Student: How does an antibody hold a surface that is mostly helix, where lysines and aspartates crowd together and only small greasy patches lie between them? The target is the OBG-type G domain-containing protein from Echinostomatoidea, and we start from one antibody Fv.
Target: MPGLITGAAEHNKGLGAQFLSLVADCRLLAYVVDVGTLWLSGEAHPNITDRATWLKDQIIQQLAMLQHELGTFDSKLTDRRRCLVVGSKMDLVVPYMNDSNGRHNLWSTVQKAINKATLDMGLLDATNLDRVLLISARRGDNIDALVRCIQQHVRDICKMSNDESS
Starting antibody, heavy (HC) then light (LC) variable domain: VH: EVQLVESGGSVVQPGRALRLSCAASGITLSSYSMYWVRQAPGKGLEWLGYISYDGSRIYYADSVKGRFTISRDNSKNTLYLQMNSLRIEDTAVYYCAKLNLYPPESEEDMDVWGQGTTVTVSS VL: QSVLTQPRSVSGSPGQSVTISCTGTSSDAYGLPYPSWYQQHPGKAPKFMIYDVSKRPSGVPDRFSGSKSGNTASLIISGLQAEDEADYYCSSEGKNHEVVFGGGTQLTVL

Structure prediction before any mutation:
Amino acid sequence: MPGLITGAAEHNKGLGAQFLSLVADCRLLAYVVDVGTLWLSGEAHPNITDRATWLKDQIIQQLAMLQHELGTFDSKLTDRRRCLVVGSKMDLVVPYMNDSNGRHNLWSTVQKAINKATLDMGLLDATNLDRVLLISARRGDNIDALVRCIQQHVRDICKMSNDESS
Amino acid sequence: EVQLVESGGSVVQPGRALRLSCAASGITLSSYSMYWVRQAPGKGLEWLGYISYDGSRIYYADSVKGRFTISRDNSKNTLYLQMNSLRIEDTAVYYCAKLNLYPPESEEDMDVWGQGTTVTVSS
Amino acid sequence: QSVLTQPRSVSGSPGQSVTISCTGTSSDAYGLPYPSWYQQHPGKAPKFMIYDVSKRPSGVPDRFSGSKSGNTASLIISGLQAEDEADYYCSSEGKNHEVVFGGGTQLTVL
């Protein structure tokens, strides 16, 4: 556990993306993408759907960089589908929970963009999108869901490891 | 009322070129990414390509890549499909469409299809 | 073959319910996270019937409903009527802004 955490933190500073190392005796990776900052950088787009489509492409670029970085750090980690994907800084989107006309749920819009980016990268499949979470650490938004998701998936990963080694 | 109207479909010989137009009314095309989709007689719907709202990003289906070119003239509120090196298998009804791959959260962003224009490629 | 698999045809009697399935691959790019459904009558453009798995645009009767389980989406038509006789297509996003359509299902009423 400690060795993975050290490498991960140092390699992902540049573009608002990062990943978290495994917790406990089981390996769990969290790919963290700063979707709030990415969303703000897309303000020139003329409508919410096109902005979301552009955001998906930006998230793909961030995930690709993290996946490449992970492969150079420990190539065995890229062969496992034991990951979470976390979109961070949703407080930067919160003033836009709905668009200016009250017609778009921006949380759901960003959730769909990161879900599709995750699928396009092959990090998860369509049956495991409950492992893709949006949060705001600054406001505490959805942190309880993240903790429950981590606890649940650590338990499942530990069970799989025990079955394989017994 | 939002309308998309395709025009320019005709009967042409293989190897020829044809340009289709899609005129929009009731919406401002410069705000929307647009699609071309075709349907061969008795067959299903086939995506042909995508063009972003400002034309900066364009993607094509492999079946037409290198032969078809999508463009837009936002000042005329019009979308174009230039079809070169036409083949018999390009015979179809051609639709322009405003599609939302990430389904909208509101009614105003619903999909809109044109009525189609028919292209027949035969010798 | 199509990445999204639909039955070629289904049939039902007026007043009954029918279900049209749409199955994506298990591949990450062609899963069905947000399936949509289109209705097409002969000689007409496709009409948007269901989006985001189960939502209906205004003007679509509530006897049309949608659901999803895993990589399989379902269009359910209850209280079947003669005008429901049409072709039905599911769709999803692929990579690079591709729209992936199912092969289509011909619904026959009686």

Tutor: It has to answer each charge with its opposite and still cover the greasy patches snugly. Every structure and ranking here is a model's computed view, not a laboratory finding. Numbering is sequential along each chain. In the starting model, HC R57 pairs with target D57, LC D52 with K112 and LC E93 with K56, while HC Y102 lies against A52, K112 and A113.

Student: Start with the first heavy-chain loop, CDR-H1. What does the double mutant S30D plus S33N do?

Tutor: It is predicted to bind much more weakly, so the parent stays. HC S30 only grazes target P46, but HC S33 hydrogen-bonds to D50. The model can't place either new side chain reliably. One possible reason is that D30 adds negative charge to a region that already holds the acidic D50.

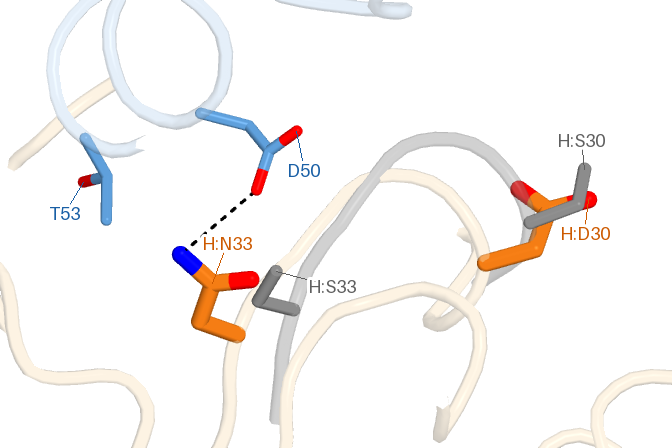
HC S33N and S30D near target D50 and T53, with the old side chains gray, the new ones orange and the target residues blue. These views use one predicted model apiece and draw its polar contacts as dashes; some don't hold up in repeat predictions, and the text doesn't count them.

Student: Next, HC P103V in CDR-H3 together with LC Y34F in CDR-L1?

Tutor: Predicted affinity falls sharply, and the parent is kept. HC P103 makes slight contact with K112. LC Y34 does more: it lies against K112 and N115 and hydrogen-bonds to N115. Phenylalanine has no hydroxyl, so losing that bond may contribute, but the mutant's contacts are not resolved and the two edits can't be separated.

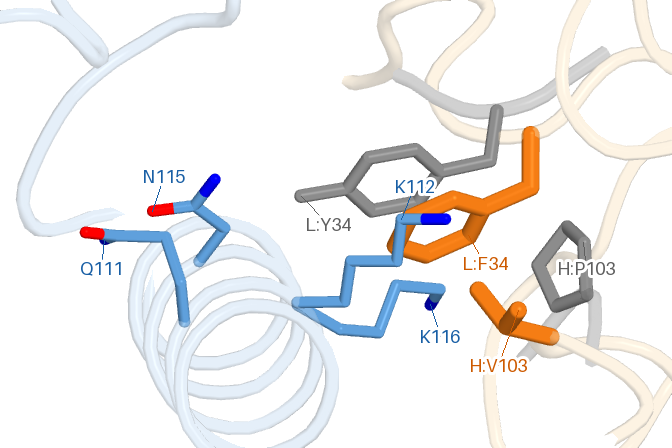
LC Y34F and HC P103V, with target Q111, K112, N115 and K116.

Student: What if HC Y102, in the middle of CDR-H3, becomes Y102F, alongside LC G31I in CDR-L1?

Tutor: Predicted binding is essentially unchanged, so the parent holds its place. F102 still lies against A52, K112 and A113, and now also reaches T53, K56 and K116. LC G31 had a faint contact with A126, which I31 loses. Keeping an aromatic ring at 102 may be what preserves the fit.

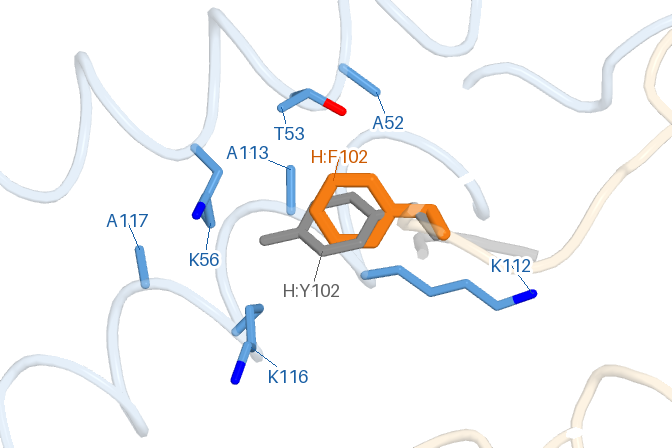
HC Y102F among target A52, T53, K56, K112, A113, K116 and A117.

Student: And Y102K at the same heavy-chain position, with LC D28Y in CDR-L1?

Tutor: This mutant is predicted to bind far more weakly, and the parent remains. Y102 rests on A52, K112 and A113, whereas LC D28 has no steady contact to lose. Neither replacement is placed with confidence. K102 would bring positive charge towards K112, a likely source of repulsion, though Y28 may also share the blame.

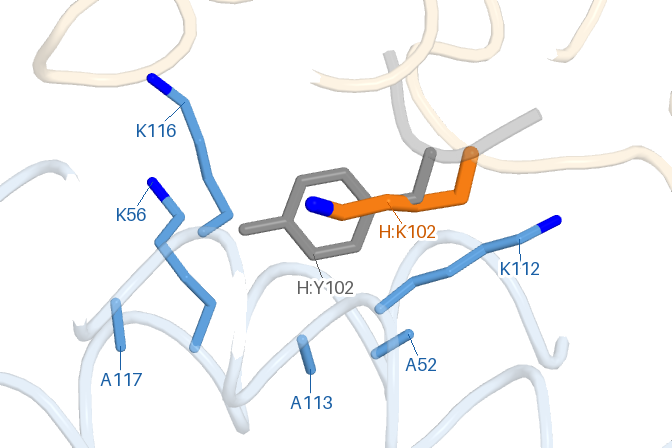
HC Y102K laid onto the earlier design's pose, with target A52, K56, K112, A113, K116 and A117.

Student: Suppose two acids are neutralized: HC D109N in CDR-H3 and LC D52S in CDR-L2?

Tutor: The pair is predicted to diminish binding severely, and we keep the parent. HC D109 hydrogen-bonds to H104, and LC D52 forms a salt bridge with K112. The modelled mutant gives no dependable view of N109 or S52. S52 can't supply the negative charge that K112 was paired with, which plausibly hurts.

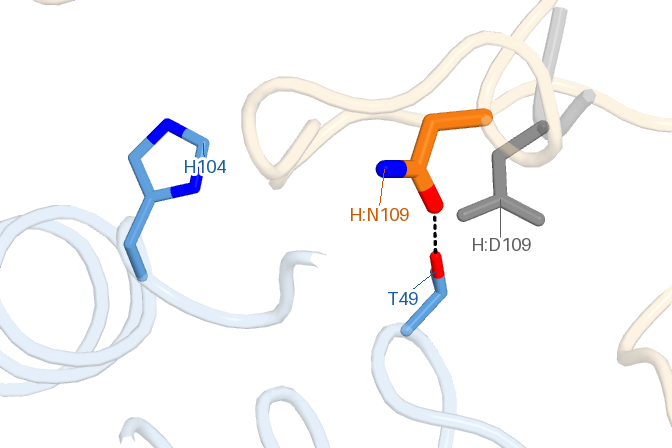
HC D109N near target T49 and H104.

Student: Does LC Y34F fare differently when its partner is HC N100G, in CDR-H3?

Tutor: No, predicted binding is again much weaker, and the parent stands. HC N100 touches T49, and LC Y34 has the same contacts with K112 and N115 as before. The new side chains can't be located reliably. Glycine removes a side chain and phenylalanine a hydroxyl, so either loss could matter.

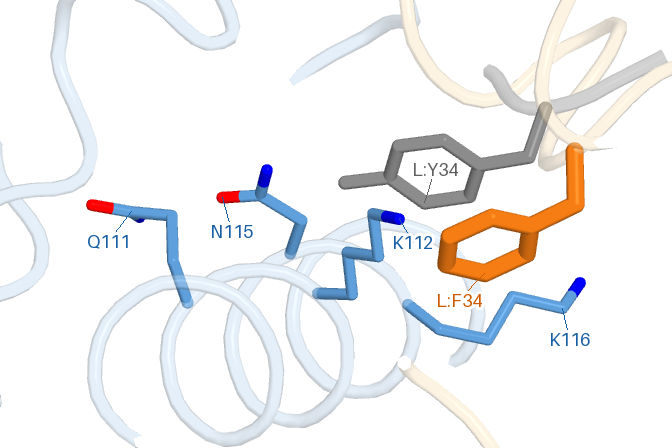
LC Y34F laid onto the earlier design's pose, with target Q111, K112, N115 and K116.

Student: Now a larger ring, HC Y102W, combined with LC H97N in CDR-L3?

Tutor: The mutant is predicted to bind about as tightly as the parent, which is retained. W102 keeps A52, K112 and A113, adds T49, T53 and K116, and hydrogen-bonds to T53. LC H97 lay against T53, while N97 hydrogen-bonds to K56. The extra contacts bring no predicted gain, and the contact list doesn't say why.

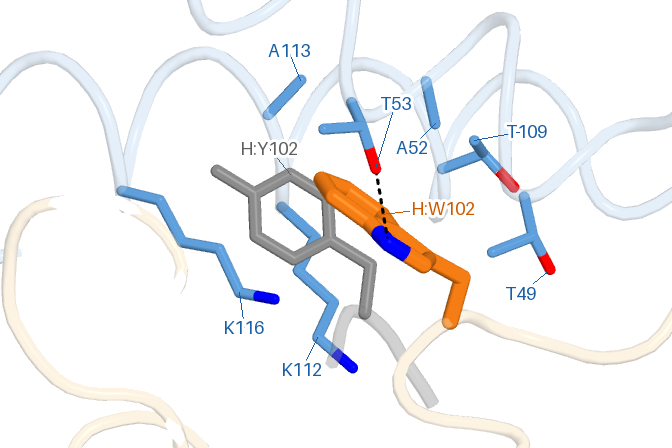
HC Y102W with target T49, A52, T53, T109, K112, A113 and K116.

Student: Back in CDR-L1, what about LC G31P with LC Y34I?

Tutor: Predicted affinity drops steeply, so nothing is carried forward. G31 makes a marginal contact with A126, and Y34 holds K112 and N115. The model finds no trustworthy position for P31 or I34. Isoleucine has neither a ring nor a hydroxyl, so it probably can't replace what Y34 offers N115.

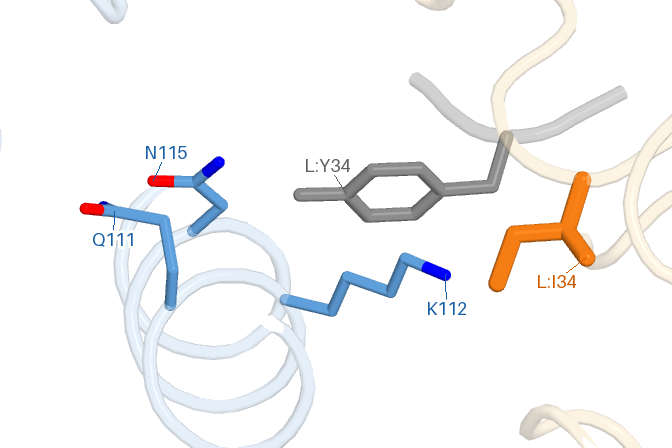
LC Y34I near target Q111, K112 and N115.

Student: Then two CDR-H3 residues without steady target contacts: HC L101D and HC E107D?

Tutor: Together they are predicted to strengthen binding, and this mutant becomes the new parent. The backbone of D101 now hydrogen-bonds to K112. D107, like E107, has no steady contact, and LC A29 gains one with D125. An added acid may suit a surface rich in lysine, but the pair was tested together, so neither edit earns the credit alone.

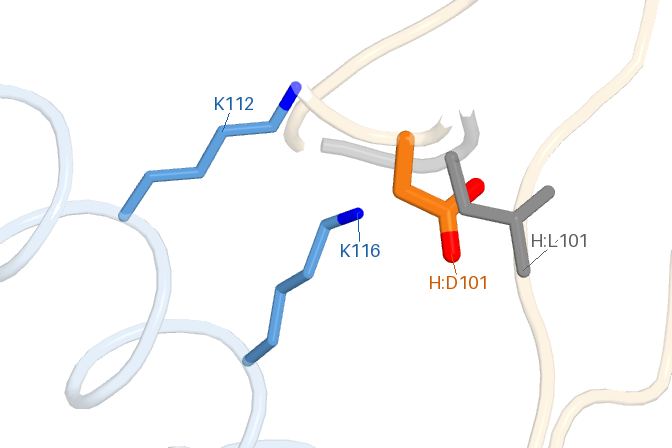
HC L101D with target K112 and K116.

Student: On that new parent, what do HC S30P and LC K95R, in CDR-L3, do?

Tutor: Predicted binding hardly moves, and the parent is kept. LC K95 lies against D120, and R95 adds a salt bridge with it. HC S30's slight touch on P46 disappears. The whole pose shifts: HC Y53 gains N47 and LC H97 hydrogen-bonds to T53, while HC Y102 loses T109 and A113. Gains and losses may simply offset each other.

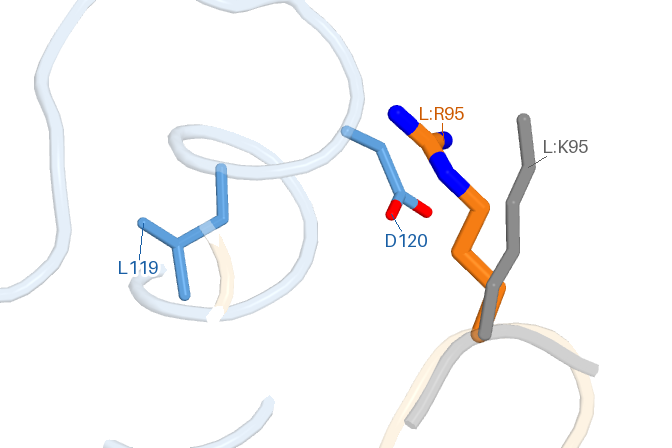
LC K95R near target L119 and D120, with the old binder laid onto the new pose.

Student: Could a greasy but non-aromatic side chain serve at HC 102? Take Y102L with LC Y34D.

Tutor: That mutant is predicted to bind much more weakly, leaving the parent in place. Y102 was touching T49, A52, T53, T109, K112 and A113; Y34 was against K112, N115 and K116, with its hydrogen bond to N115. The replacements have no reliable placement. Both edits remove an aromatic ring, a shared loss that may explain the fall.

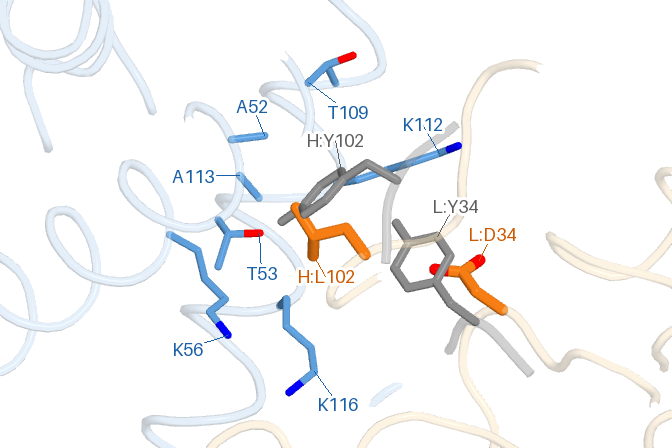
HC Y102L and LC Y34D with target A52, T53, K56, T109, K112, A113 and K116.

Student: What about LC G94H and LC H97N, both in CDR-L3?

Tutor: Predicted binding is stronger, so this mutant takes over as the parent. Position 94 has no steady contact before or after. H97 touched T53 and hydrogen-bonded to D57; N97 hydrogen-bonds to both K56 and D57. Elsewhere, HC Y50 gains a hydrogen bond to D50, HC R57 one to D50's backbone and HC Y59 one to D57, while HC Y102 loses A113. A small polar side chain may suit this charged pair, though G94H came along too.

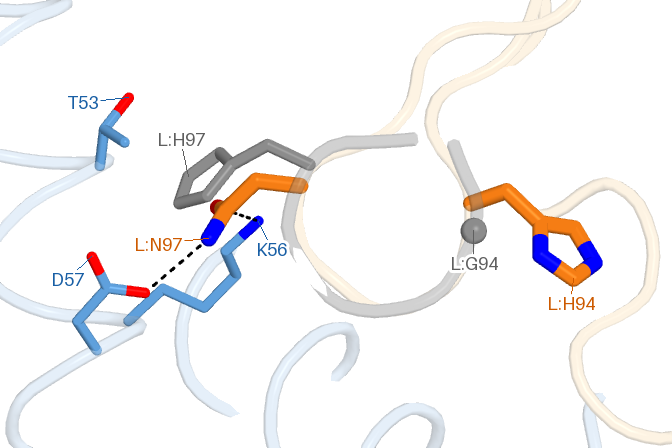
LC H97N and G94H near target T53, K56 and D57.

Student: Does HC Y102F still hold up on this parent, paired with HC S30P?

Tutor: It is predicted to weaken binding greatly, and the parent stays. Y102 touches I48, T49, A52, T109 and K112, and its backbone hydrogen-bonds to H104. F102 keeps A52 and K112 but shifts to T53, A113 and K116. P30 just brushes P46. HC D101 gains T53 and LC Y30 gains D120, yet HC Y50 and R57 lose their polar contacts with D50, including R57's salt bridge. Leaving that acid unanswered is a plausible cost.

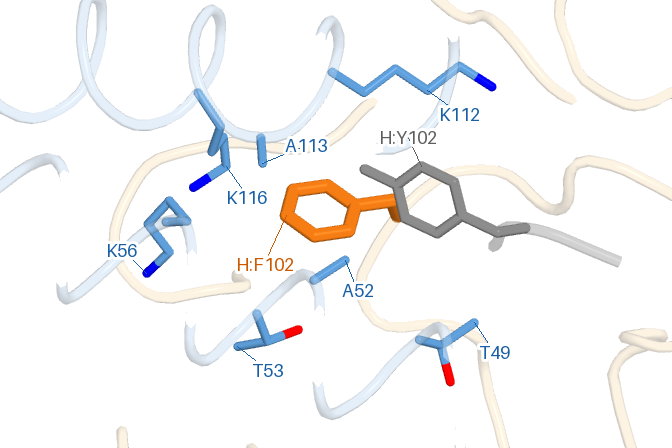
HC Y102F with target T49, A52, T53, K56, K112, A113 and K116, with the old binder laid onto the new pose.

Student: And Y102F with LC K95R instead?

Tutor: Predicted affinity falls, though less drastically, and the parent is unchanged. F102 makes the same shift, and the same D50 contacts from HC Y50 and R57 vanish. R95 merely lies against D120, as K95 did. The lost partners for D50 again offer a likely reason, but the edits remain unseparated.

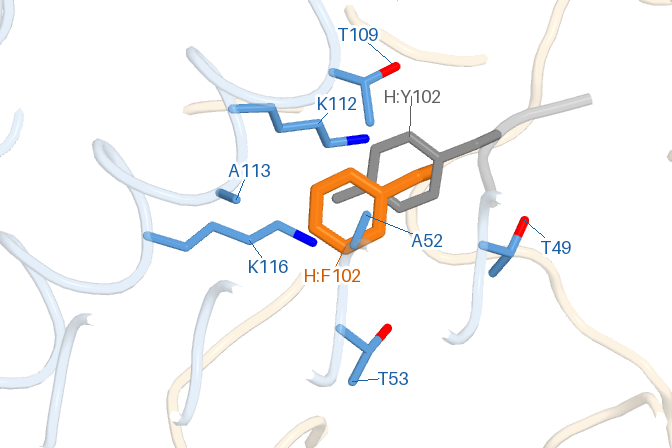
HC Y102F with target T49, A52, T53, T109, K112, A113 and K116.

Student: Try a new aromatic nearby, HC E105Y in CDR-H3, with LC K95R?

Tutor: Predicted binding is far weaker, so the parent remains. E105 had only a glancing contact with R103. Y105 spreads over T49, A52, T53, T109, K112 and A113, and its backbone hydrogen-bonds to K112. R95 now hydrogen-bonds to L119's backbone. As the pose shifts, HC Y53 gains H45, HC L99 gains T49 and HC D107 pairs with K116, but HC Y50 and R57 lose D50. More contact in one place may not repay the charge pairing lost in another.

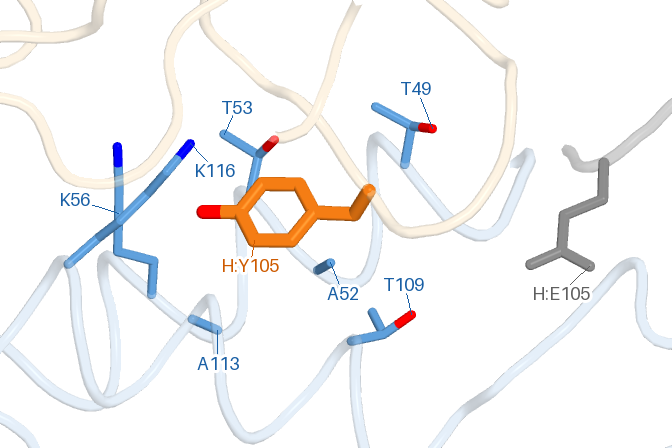
HC E105Y with target T49, A52, T53, K56, T109, A113 and K116, with the old binder laid onto the new pose.

Student: Is E105Y any better beside LC P33A, in CDR-L1?

Tutor: It is still predicted to bind more weakly than the parent, which we keep. Y105 covers T49, A52, T109, K112 and A113, with its backbone bonded to K112. P33 sat against L119; A33 only skims L119, A126 and L129. In the shifted pose HC L99, P103 and P104 pick up T49, N105 and S108, but HC Y50 loses D50, and R57 loses D50's backbone and W54. The smaller alanine probably covers L119 less well.

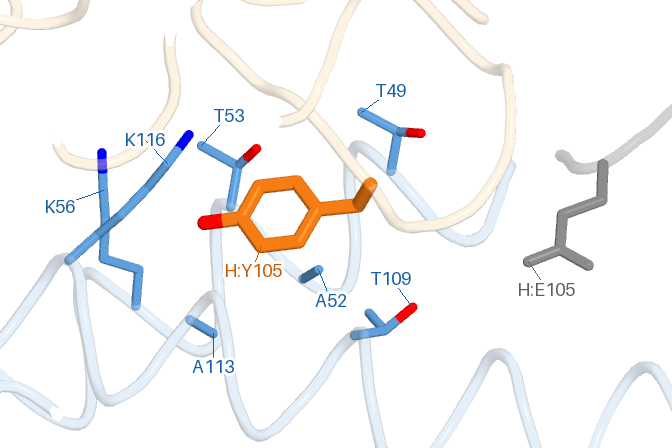
HC E105Y with target T49, A52, T53, K56, T109, A113 and K116, with the old binder laid onto the new pose.

Student: What happens with HC P104Q in CDR-H3 and LC N96K in CDR-L3?

Tutor: The mutant is predicted to diminish binding heavily, and the parent survives. HC P104 lies against H104, and LC N96 hydrogen-bonds to D120 through its backbone. Neither new residue is confidently placed. A lysine near D120 sounds favorable on charge alone, so the contacts leave this result unexplained.

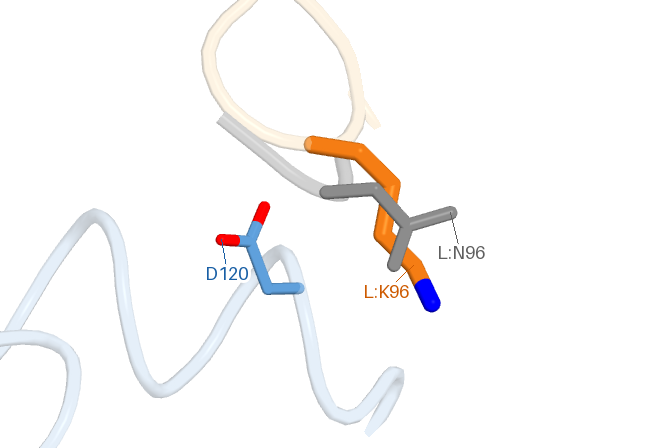
LC N96K near target D120.

Student: So which design leads overall?

Tutor: The parent carrying HC L101D and E107D with LC G94H and H97N. It is predicted to bind much more tightly than the starting antibody, though the modelled interface earns only moderate confidence and real binding is unknown.
Final antibody, heavy then light variable domain: VH: EVQLVESGGSVVQPGRALRLSCAASGITLSSYSMYWVRQAPGKGLEWLGYISYDGSRIYYADSVKGRFTISRDNSKNTLYLQMNSLRIEDTAVYYCAKLNDYPPESDEDMDVWGQGTTVTVSS VL: QSVLTQPRSVSGSPGQSVTISCTGTSSDAYGLPYPSWYQQHPGKAPKFMIYDVSKRPSGVPDRFSGSKSGNTASLIISGLQAEDEADYYCSSEHKNNEVVFGGGTQLTVL

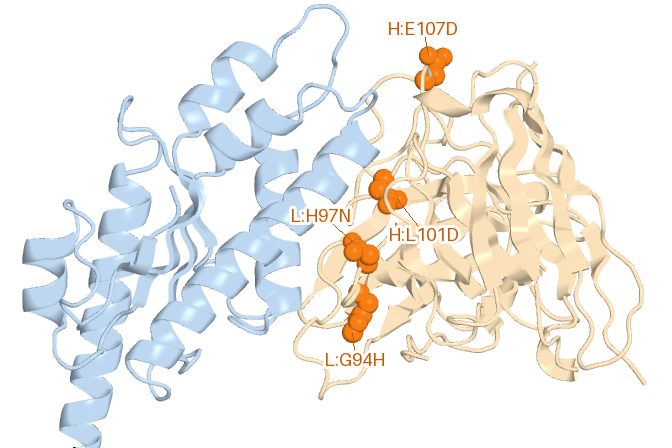
The whole final complex, target pale blue and binder pale orange, with the side chains that differ from the start as orange spheres.

Student: What does this target want from a binder?

Tutor: The predictions favor matched charges around a snug aromatic center. Target D50 wants polar or positive partners, here HC S33, Y50 and R57; both Y102F mutants on the last parent lose the Y50 and R57 contacts. The lysines want acids: LC D52 for K112, and LC E93 for K56 and K116. LC N97 serves K56 and D57 with a small polar side chain.

At LC 34, keep tyrosine: phenylalanine, isoleucine and aspartate all appear in much weaker mutants, though always with a second edit. At HC 102, favor an aromatic, with tyrosine the safest. Phenylalanine and tryptophan held level on the starting antibody, phenylalanine came out weaker later, and the lysine and leucine mutants did badly. LC P33 suits greasy L119.

Avoid tyrosine at HC 105, which was weaker with either partner, and be wary of neutralizing HC D109 or LC D52, which were only tested together. HC S30P and LC K95R stay open questions: level as a pair, but part of weaker mutants elsewhere.